Interviewer: Which surface of the target, an Smr domain-containing protein, does this nanobody cover?

The target sequence is: MQIIDLHGVSHRDVYGMIEKPCVDGDIPFVVITGKSNTMKKIVSQIVATFGLHTKEKLGNTGRLIVCEDQPTV

The starting nanobody is: QVQLQESGGGLVQAGGSLRLSCAASRSYFRLVKVNWYRQPPGMQRELVATIQPRGSTTYADSVKGRFTISRDRARNTVYLQMNSLKPEDTGVYYCNAAAFNIETGEIKSYWGQGTQVTVSS

In silico complex, binder last:
Amino acid sequence: MQIIDLHGVSHRDVYGMIEKPCVDGDIPFVVITGKSNTMKKIVSQIVATFGLHTKEKLGNTGRLIVCEDQPTV
Amino acid sequence: QVQLQESGGGLVQAGGSLRLSCAASRSYFRLVKVNWYRQPPGMQRELVATIQPRGSTTYADSVKGRFTISRDRARNTVYLQMNSLKPEDTGVYYCNAAAFNIETGEIKSYWGQGTQVTVSS
């Protein structure tokens, strides 16, 4: 599973780092955001433009998992 | 304000080729889903080609095998390569795109002003 570390990355540079994994990478992949709610929001908004979703496991709030699955009805 | 800018239109003889380009006016707007439409003289605007955010493409039956939509992500530009042009391909070509604002997180749909393509027989 690919891991993308956004530690120290400017918010304006995040799109370019996330785009390639969303387009060409193996899904799911992991994004290390740290505890920043702003960074998590940015990542979630970006992946949504590719039809993808984010998950965050309880007890591990420093990262998001980018995945294809949506809760089915 | 974001504007989409089409270029590459012109006059060409039947059997010829043209490449249209569509780009956002500001670098902080990233093109996501992009459509090319055309409006033939005296007719309604029609969808020609689509490129999805992840790169899959679809085409109108009338252009399959002749037109190719593609994307250069580094240049944030989408192209429509038009080969084996016919007089029926004459019209104004518009790009329509969802664009993501990397500064605000907003996504909105935009239209370009259009570029004229004229195919002479």
């Amino acid at each position: 599973m690919q891991i993308i570390d956004l530690h120290g990355v400017s918010h304006r540079d995040v799109y370019g780092m996330i785009e390639k994994p969303c387009v060409d990478g193996d899904i799911p992949f992991v994004v290390i955001t740290g505890k920043s709610n702003t960074m998590k929001k940015i990542v979630s908004q970006i992946v949504a433009t590719f039809g993808l979703h984010t998950k965050e496991k309880l007890g591990n709030t420093g990262r998001l998992i980018v995945c294809e699955d949506q809760p089915t009805v | 304000q974001v504007q989409l800018q089409e270029s590459g239109g012109g006059l060409v003889q039947a059997g010829g080729s043209l490449r249209l380009s569509c780009a956002a006016s500001r670098s902080y707007f990233r093109l996501v889903k992009v459509n090319w439409y055309r409006q033939p003289p005296g007719m309604q605007r029609e969808l020609v080609a689509t490129i999805q955010p992840r790169g899959s493409t679809t085409y109108a039956d009338s252009v399959k095998g002749r037109f190719t939509i593609s994307r250069d992500r580094a240049r944030n530009t989408v192209y429509l390569q038009m080969n084996s042009l016919k007089p029926e391909d004459t019209g104004v070509y518009y790009c329509n795109a969802a664009a993501f604002n990397i500064e605000t997180g907003e996504i909105k749909s935009y239209w370009g002003q259009g570029t004229q393509v004229t195919v002479s027989s």

Designer: A helical face, including target Y15, E19, C22, V23, Q45, I46, T49 and F50. All three CDR loops reach it, as does the binder's framework residue R73. Numbering is sequential along each chain, not by an antibody scheme. Every structure and outcome here is a computed prediction, with nothing measured experimentally.

Interviewer: What does the first trial, R30S+F100W+I102T, do?

Designer: It gives a predicted loss. Binder R30, F100 and I102 all originally lean on target Y15, and F100 also covers Q45, I46 and T49. The variant has no reliable placement, and no single substitution can be blamed.

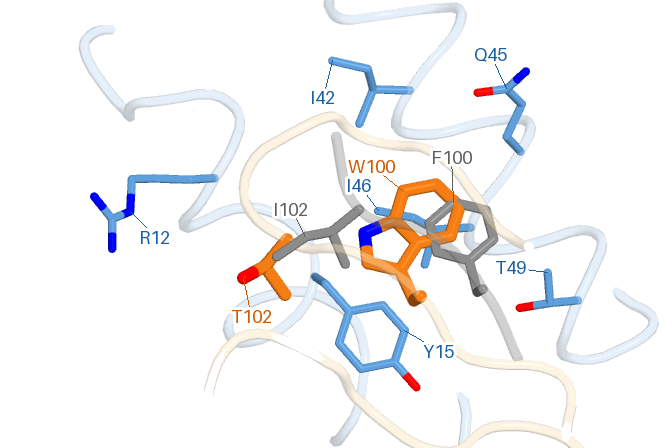
F100W and I102T near target Y15, Q45, I46 and T49, with old side chains gray, new ones orange and target residues blue. Only one of the repeated predictions is pictured each time, with dashes for its possible hydrogen bonds; the text goes by what most predictions agree on, which may be fewer bonds.

Interviewer: And P53F, in CDR2?

Designer: The modelled interface deteriorates sharply. The proline sits against target T49 and F50, whereas the phenylalanine variant finds no convincing pose. This spot may need proline's compactness or its restraint on the loop.

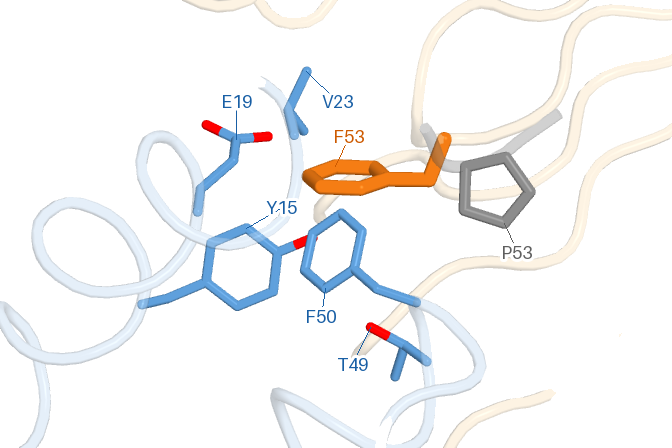
P53F laid onto the earlier pose, near target T49 and F50.

Interviewer: What about G105T, in CDR3?

Designer: That is a predicted gain, and it joins the parent sequence, our best design so far. Glycine only grazes target Q45, while threonine hydrogen-bonds to it. A small side chain plausibly puts unused space to work.

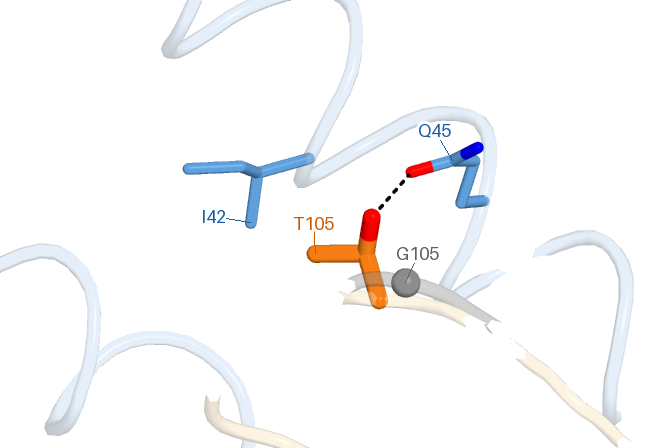
G105T beside target I42 and Q45.

Interviewer: How does R30K+V32L+I102Y fare?

Designer: It is much less likely to bind, by the model. In the parent sequence, R30 and I102 touch target Y15, and V32 touches T49. Two replacements are bulkier, so crowding is possible, but there is no dependable pose to check.

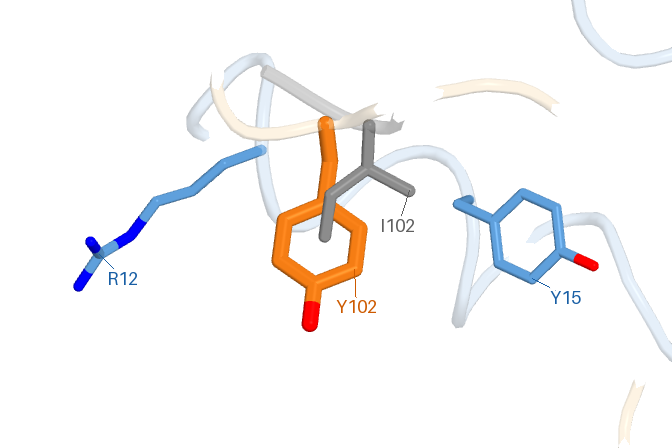
I102Y near target R12 and Y15.

Interviewer: Back in CDR2, what follows from R54T?

Designer: The modelled interaction gets weaker. Arginine hydrogen-bonds to the backbone of target C22 and rests on F50. Threonine merely brushes F50, probably lacking the reach, and binder F100 loses its contact with target T49.

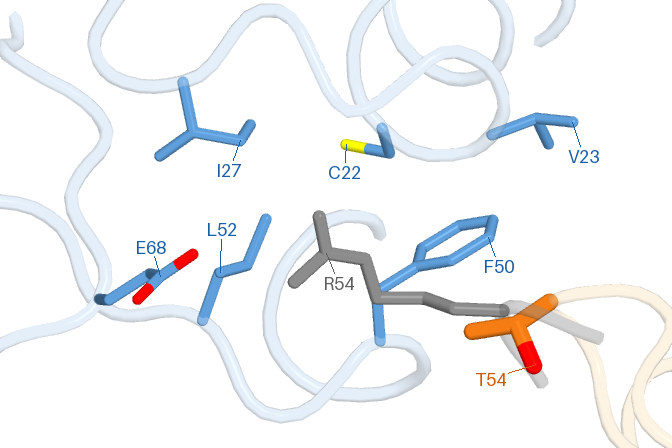
R54T near target C22, V23 and F50.

Interviewer: And V32S, in CDR1?

Designer: We expect a weaker binder. Valine packs against target T49, while serine hydrogen-bonds to that residue's backbone. The bond apparently fails to repay the lost nonpolar contact, perhaps because both partners must shed water to form it.

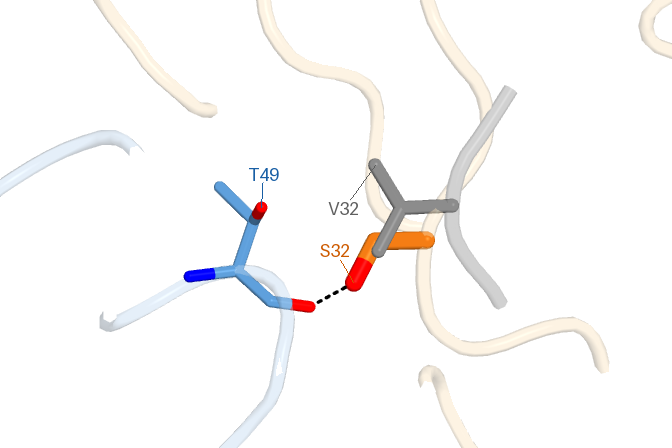
V32S beside target T49.

Interviewer: What happens with R30Y+F100L+I102V?

Designer: A large predicted loss, with no trustworthy pose. All three original residues touch target Y15, and the F100 ring also spans Q45, I46 and T49. Shrinking two CDR3 side chains may leave that patch poorly covered, though R30Y could contribute too.

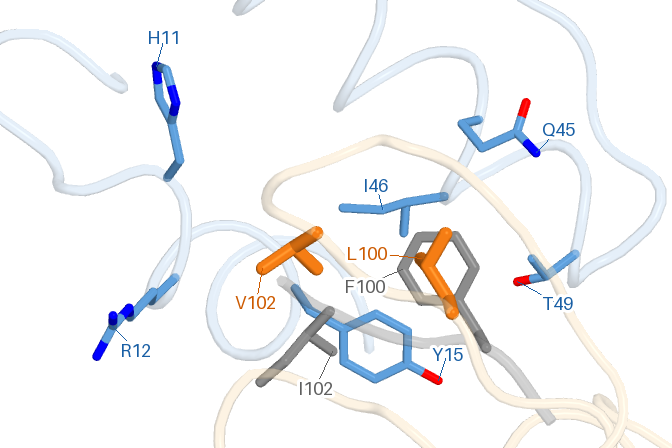
F100L and I102V near target Y15, Q45, I46 and T49.

Interviewer: What does F100W do alone?

Designer: The modelled interface improves, and W100 enters the parent sequence. Tryptophan keeps target Y15, Q45 and I46 but gives up T49. Binder I102 also loses its packing on Y15, and T105 its hydrogen bond to Q45. The contacts therefore don't explain the gain, though the broader ring may fit better. The first trial's loss probably involved its other substitutions.

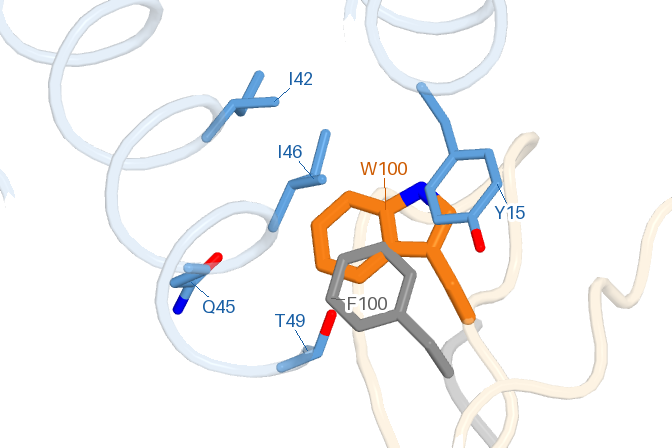
F100W among target Y15, I42, Q45, I46 and T49.

Interviewer: And E103D, also in CDR3?

Designer: The prediction is essentially unchanged, so E103 stays. Either acid forms a salt bridge with target R12, suggesting that this pairing tolerates a shorter side chain.

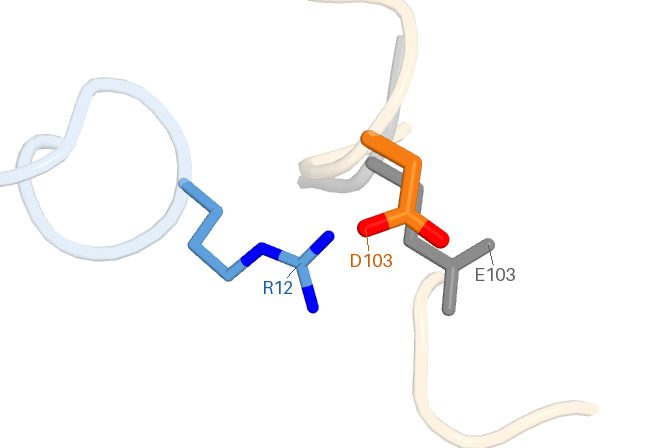
E103D beside target R12.

Interviewer: What comes of R54E?

Designer: The modelled interaction gets much weaker. In the current parent sequence, arginine has a salt bridge to target E68 alongside its C22 and F50 contacts. Glutamate only skims V23 and F50, and its charge may be repelled by E68. Binder I102 gains contact with target R12, but E103 loses its salt bridge there.

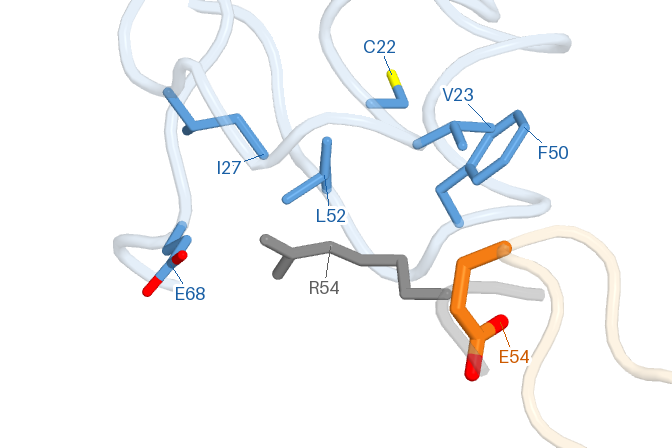
R54E near target C22, V23, F50 and E68.

Interviewer: How about L31D, in CDR1?

Designer: This is expected to be a far weaker binder. Leucine hardly touches target Y15, yet the aspartate variant cannot be placed with confidence. So light a contact explains little. Leucine may support the loop, or an acid may be unwelcome near target E19.

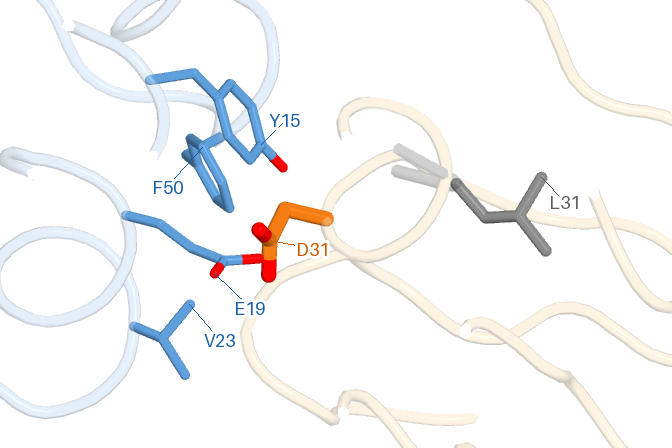
L31D laid onto the earlier pose, near target Y15, E19, V23 and F50.

Interviewer: And L31S+I102T+T105L together?

Designer: The modelled interface deteriorates badly, and the binder shifts. Binder position 31 moves from the edge of target Y15 to V23 and F50, position 102 settles onto Y15, and position 105 keeps H11 while trading I42 for R12. Despite other new contacts, binder R30, P53 and R54 come off Y15, T49 and F50, respectively. The rearrangement cannot be assigned to one substitution.

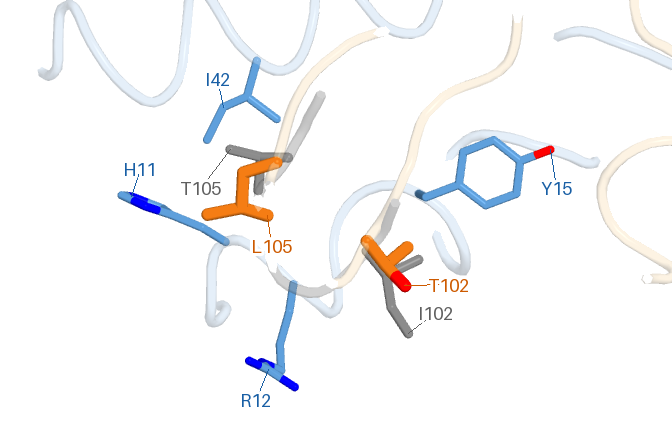
T105L and I102T near target H11, R12, Y15 and I42.

Interviewer: What does P53Q bring?

Designer: A large predicted loss. Glutamine keeps target T49 and F50 and adds a hydrogen bond to Y15, but binder R73 loses its salt bridge with target E19. As with phenylalanine, a larger residue without proline's backbone restraint may disturb the surrounding fit.

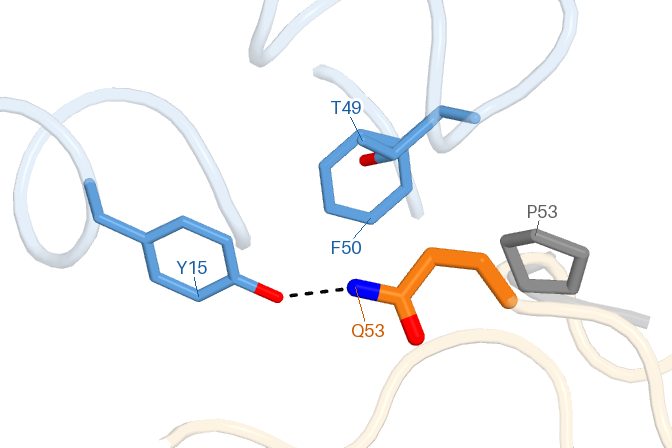
P53Q near target Y15, T49 and F50.

Interviewer: And T105L by itself?

Designer: The modelled interaction holds about level, so T105 stays. Both side chains lie against target H11 and I42, and binder I102 picks up R12. The hydroxyl seems dispensable with W100 present. This also points to L31S, I102T or the combination as the trouble in the earlier triple.

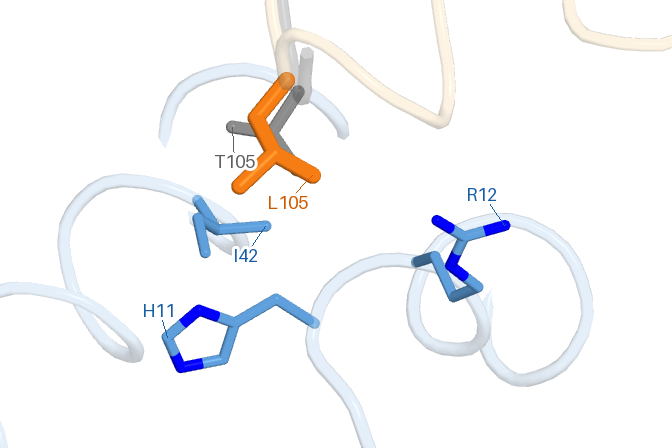
T105L near target H11, R12 and I42.

Interviewer: What about R30A, in CDR1?

Designer: It is about as likely to bind, by the model, and is not kept. Alanine gives up arginine's contact with target Y15, and the pose moves. Binder R54 leaves target F50, and R73 leaves E19 and V23. Meanwhile, binder Y28 reaches E19 and V23, and L31 reaches V23, which may compensate.

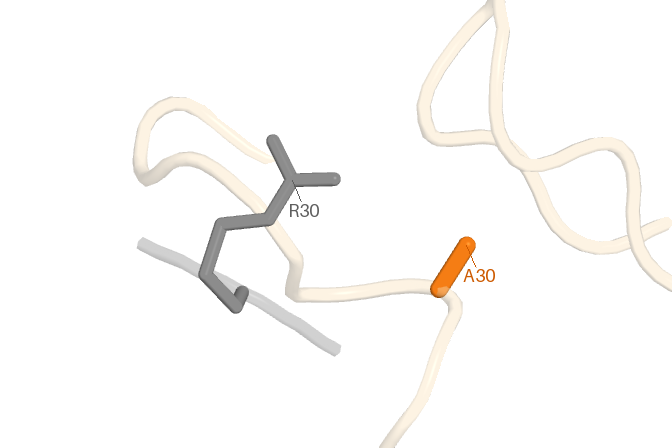
R30A with the old binder laid onto the new pose, and no target residue close enough to draw.

Interviewer: How does F29L+R54L+I107S turn out?

Designer: The modelled interaction gets stronger, and all three join the parent sequence. Leucine at binder position 54 trades arginine's hydrogen bond and salt bridge for packing against target C22, V23 and F50, a nonpolar patch that should suit it. Position 29 has no lasting target contact either way, position 107 loosens its hold on target T49, and binder I102 gains R12. R54L is a plausible contributor, but no trial isolates it.

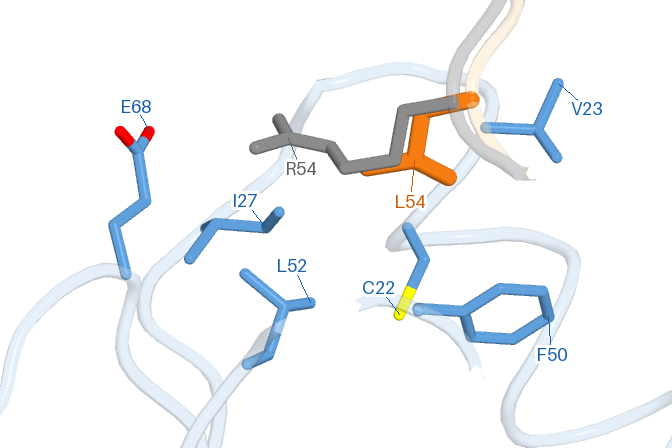
R54L near target C22, V23, F50 and E68.

Interviewer: And R30S+L54R+W100Y?

Designer: It is expected to be a much weaker binder. In a shifted pose, S30 loses target Y15, and Y100 keeps Y15, Q45 and I46 but not T49. Binder R54 leaves V23 and F50, hydrogen-bonding to the backbone of target P21, C22 and G25 and touching I27. Binder K33 and I102 gain contacts, while R73 loses target E19 and V23. The new bonds apparently cannot replace the old fit, though the substitutions' effects are inseparable.

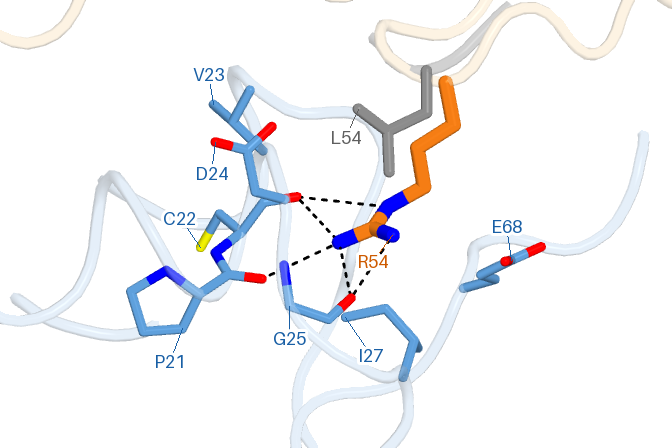
L54R with the old binder laid onto the new pose, near target P21, C22, G25 and I27.

Interviewer: What does T105H do?

Designer: It gives a large predicted loss. Threonine rests on target I42, and histidine touches both I42 and H11, while binder I102 loses R12. Those changes hardly account for the size of the drop. Since leucine was tolerated earlier, the rigid, polar ring may be the difficulty, rather than size alone.

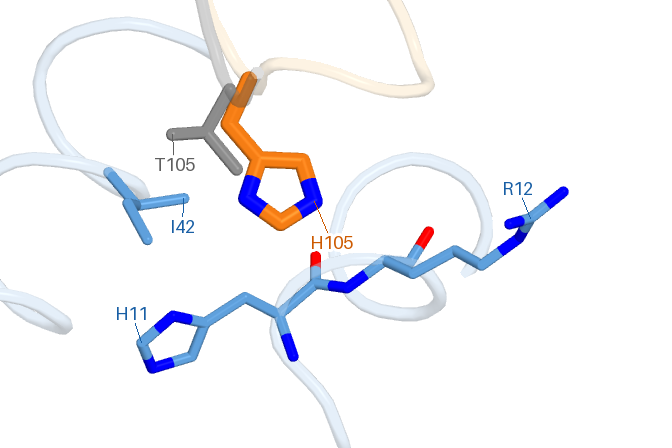
T105H near target H11, R12 and I42.

Interviewer: Which design comes out best overall?

Designer: The one carrying F29L+R54L+F100W+G105T+I107S. It is expected to be a far stronger binder than the start, and its interface is modelled with confidence.

Its sequence is: QVQLQESGGGLVQAGGSLRLSCAASRSYLRLVKVNWYRQPPGMQRELVATIQPLGSTTYADSVKGRFTISRDRARNTVYLQMNSLKPEDTGVYYCNAAAWNIETTESKSYWGQGTQVTVSS

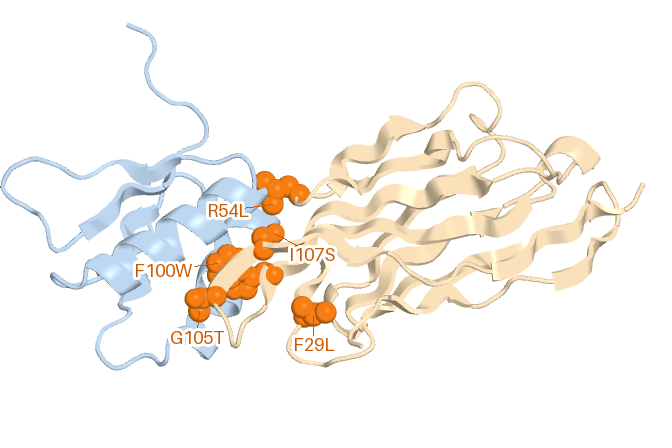
The whole final complex, with the target pale blue, the binder pale orange and side chains that differ from the start as orange spheres.

Interviewer: So what does this target want from a binder?

Designer: The predictions favor close, largely nonpolar packing across its helices. Binder position 100 does best with tryptophan, which covers target Y15, Q45, I46 and T49 in the best design. Valine at 32 and proline at 53 hold target T49, with the proline also on F50. Leucine at 54 fits target C22, V23 and F50, although its support comes from a combined change. Threonine or leucine at 105 suits target I42.

Around that core, binder R30 rests on target Y15 but appears replaceable, and I102 meets R12, where either acid at 103 serves equally. Framework R73 pairs with target E19, a salt bridge that disappears in two large predicted losses but also in one neutral trial.

The predictions argue against an acid at binder positions 31 or 54, threonine at 54, serine at 32, larger residues at 53 and histidine at 105. They also caution against chasing hydrogen bonds, since several variants that add one are expected to bind more weakly as packing or neighboring contacts give way.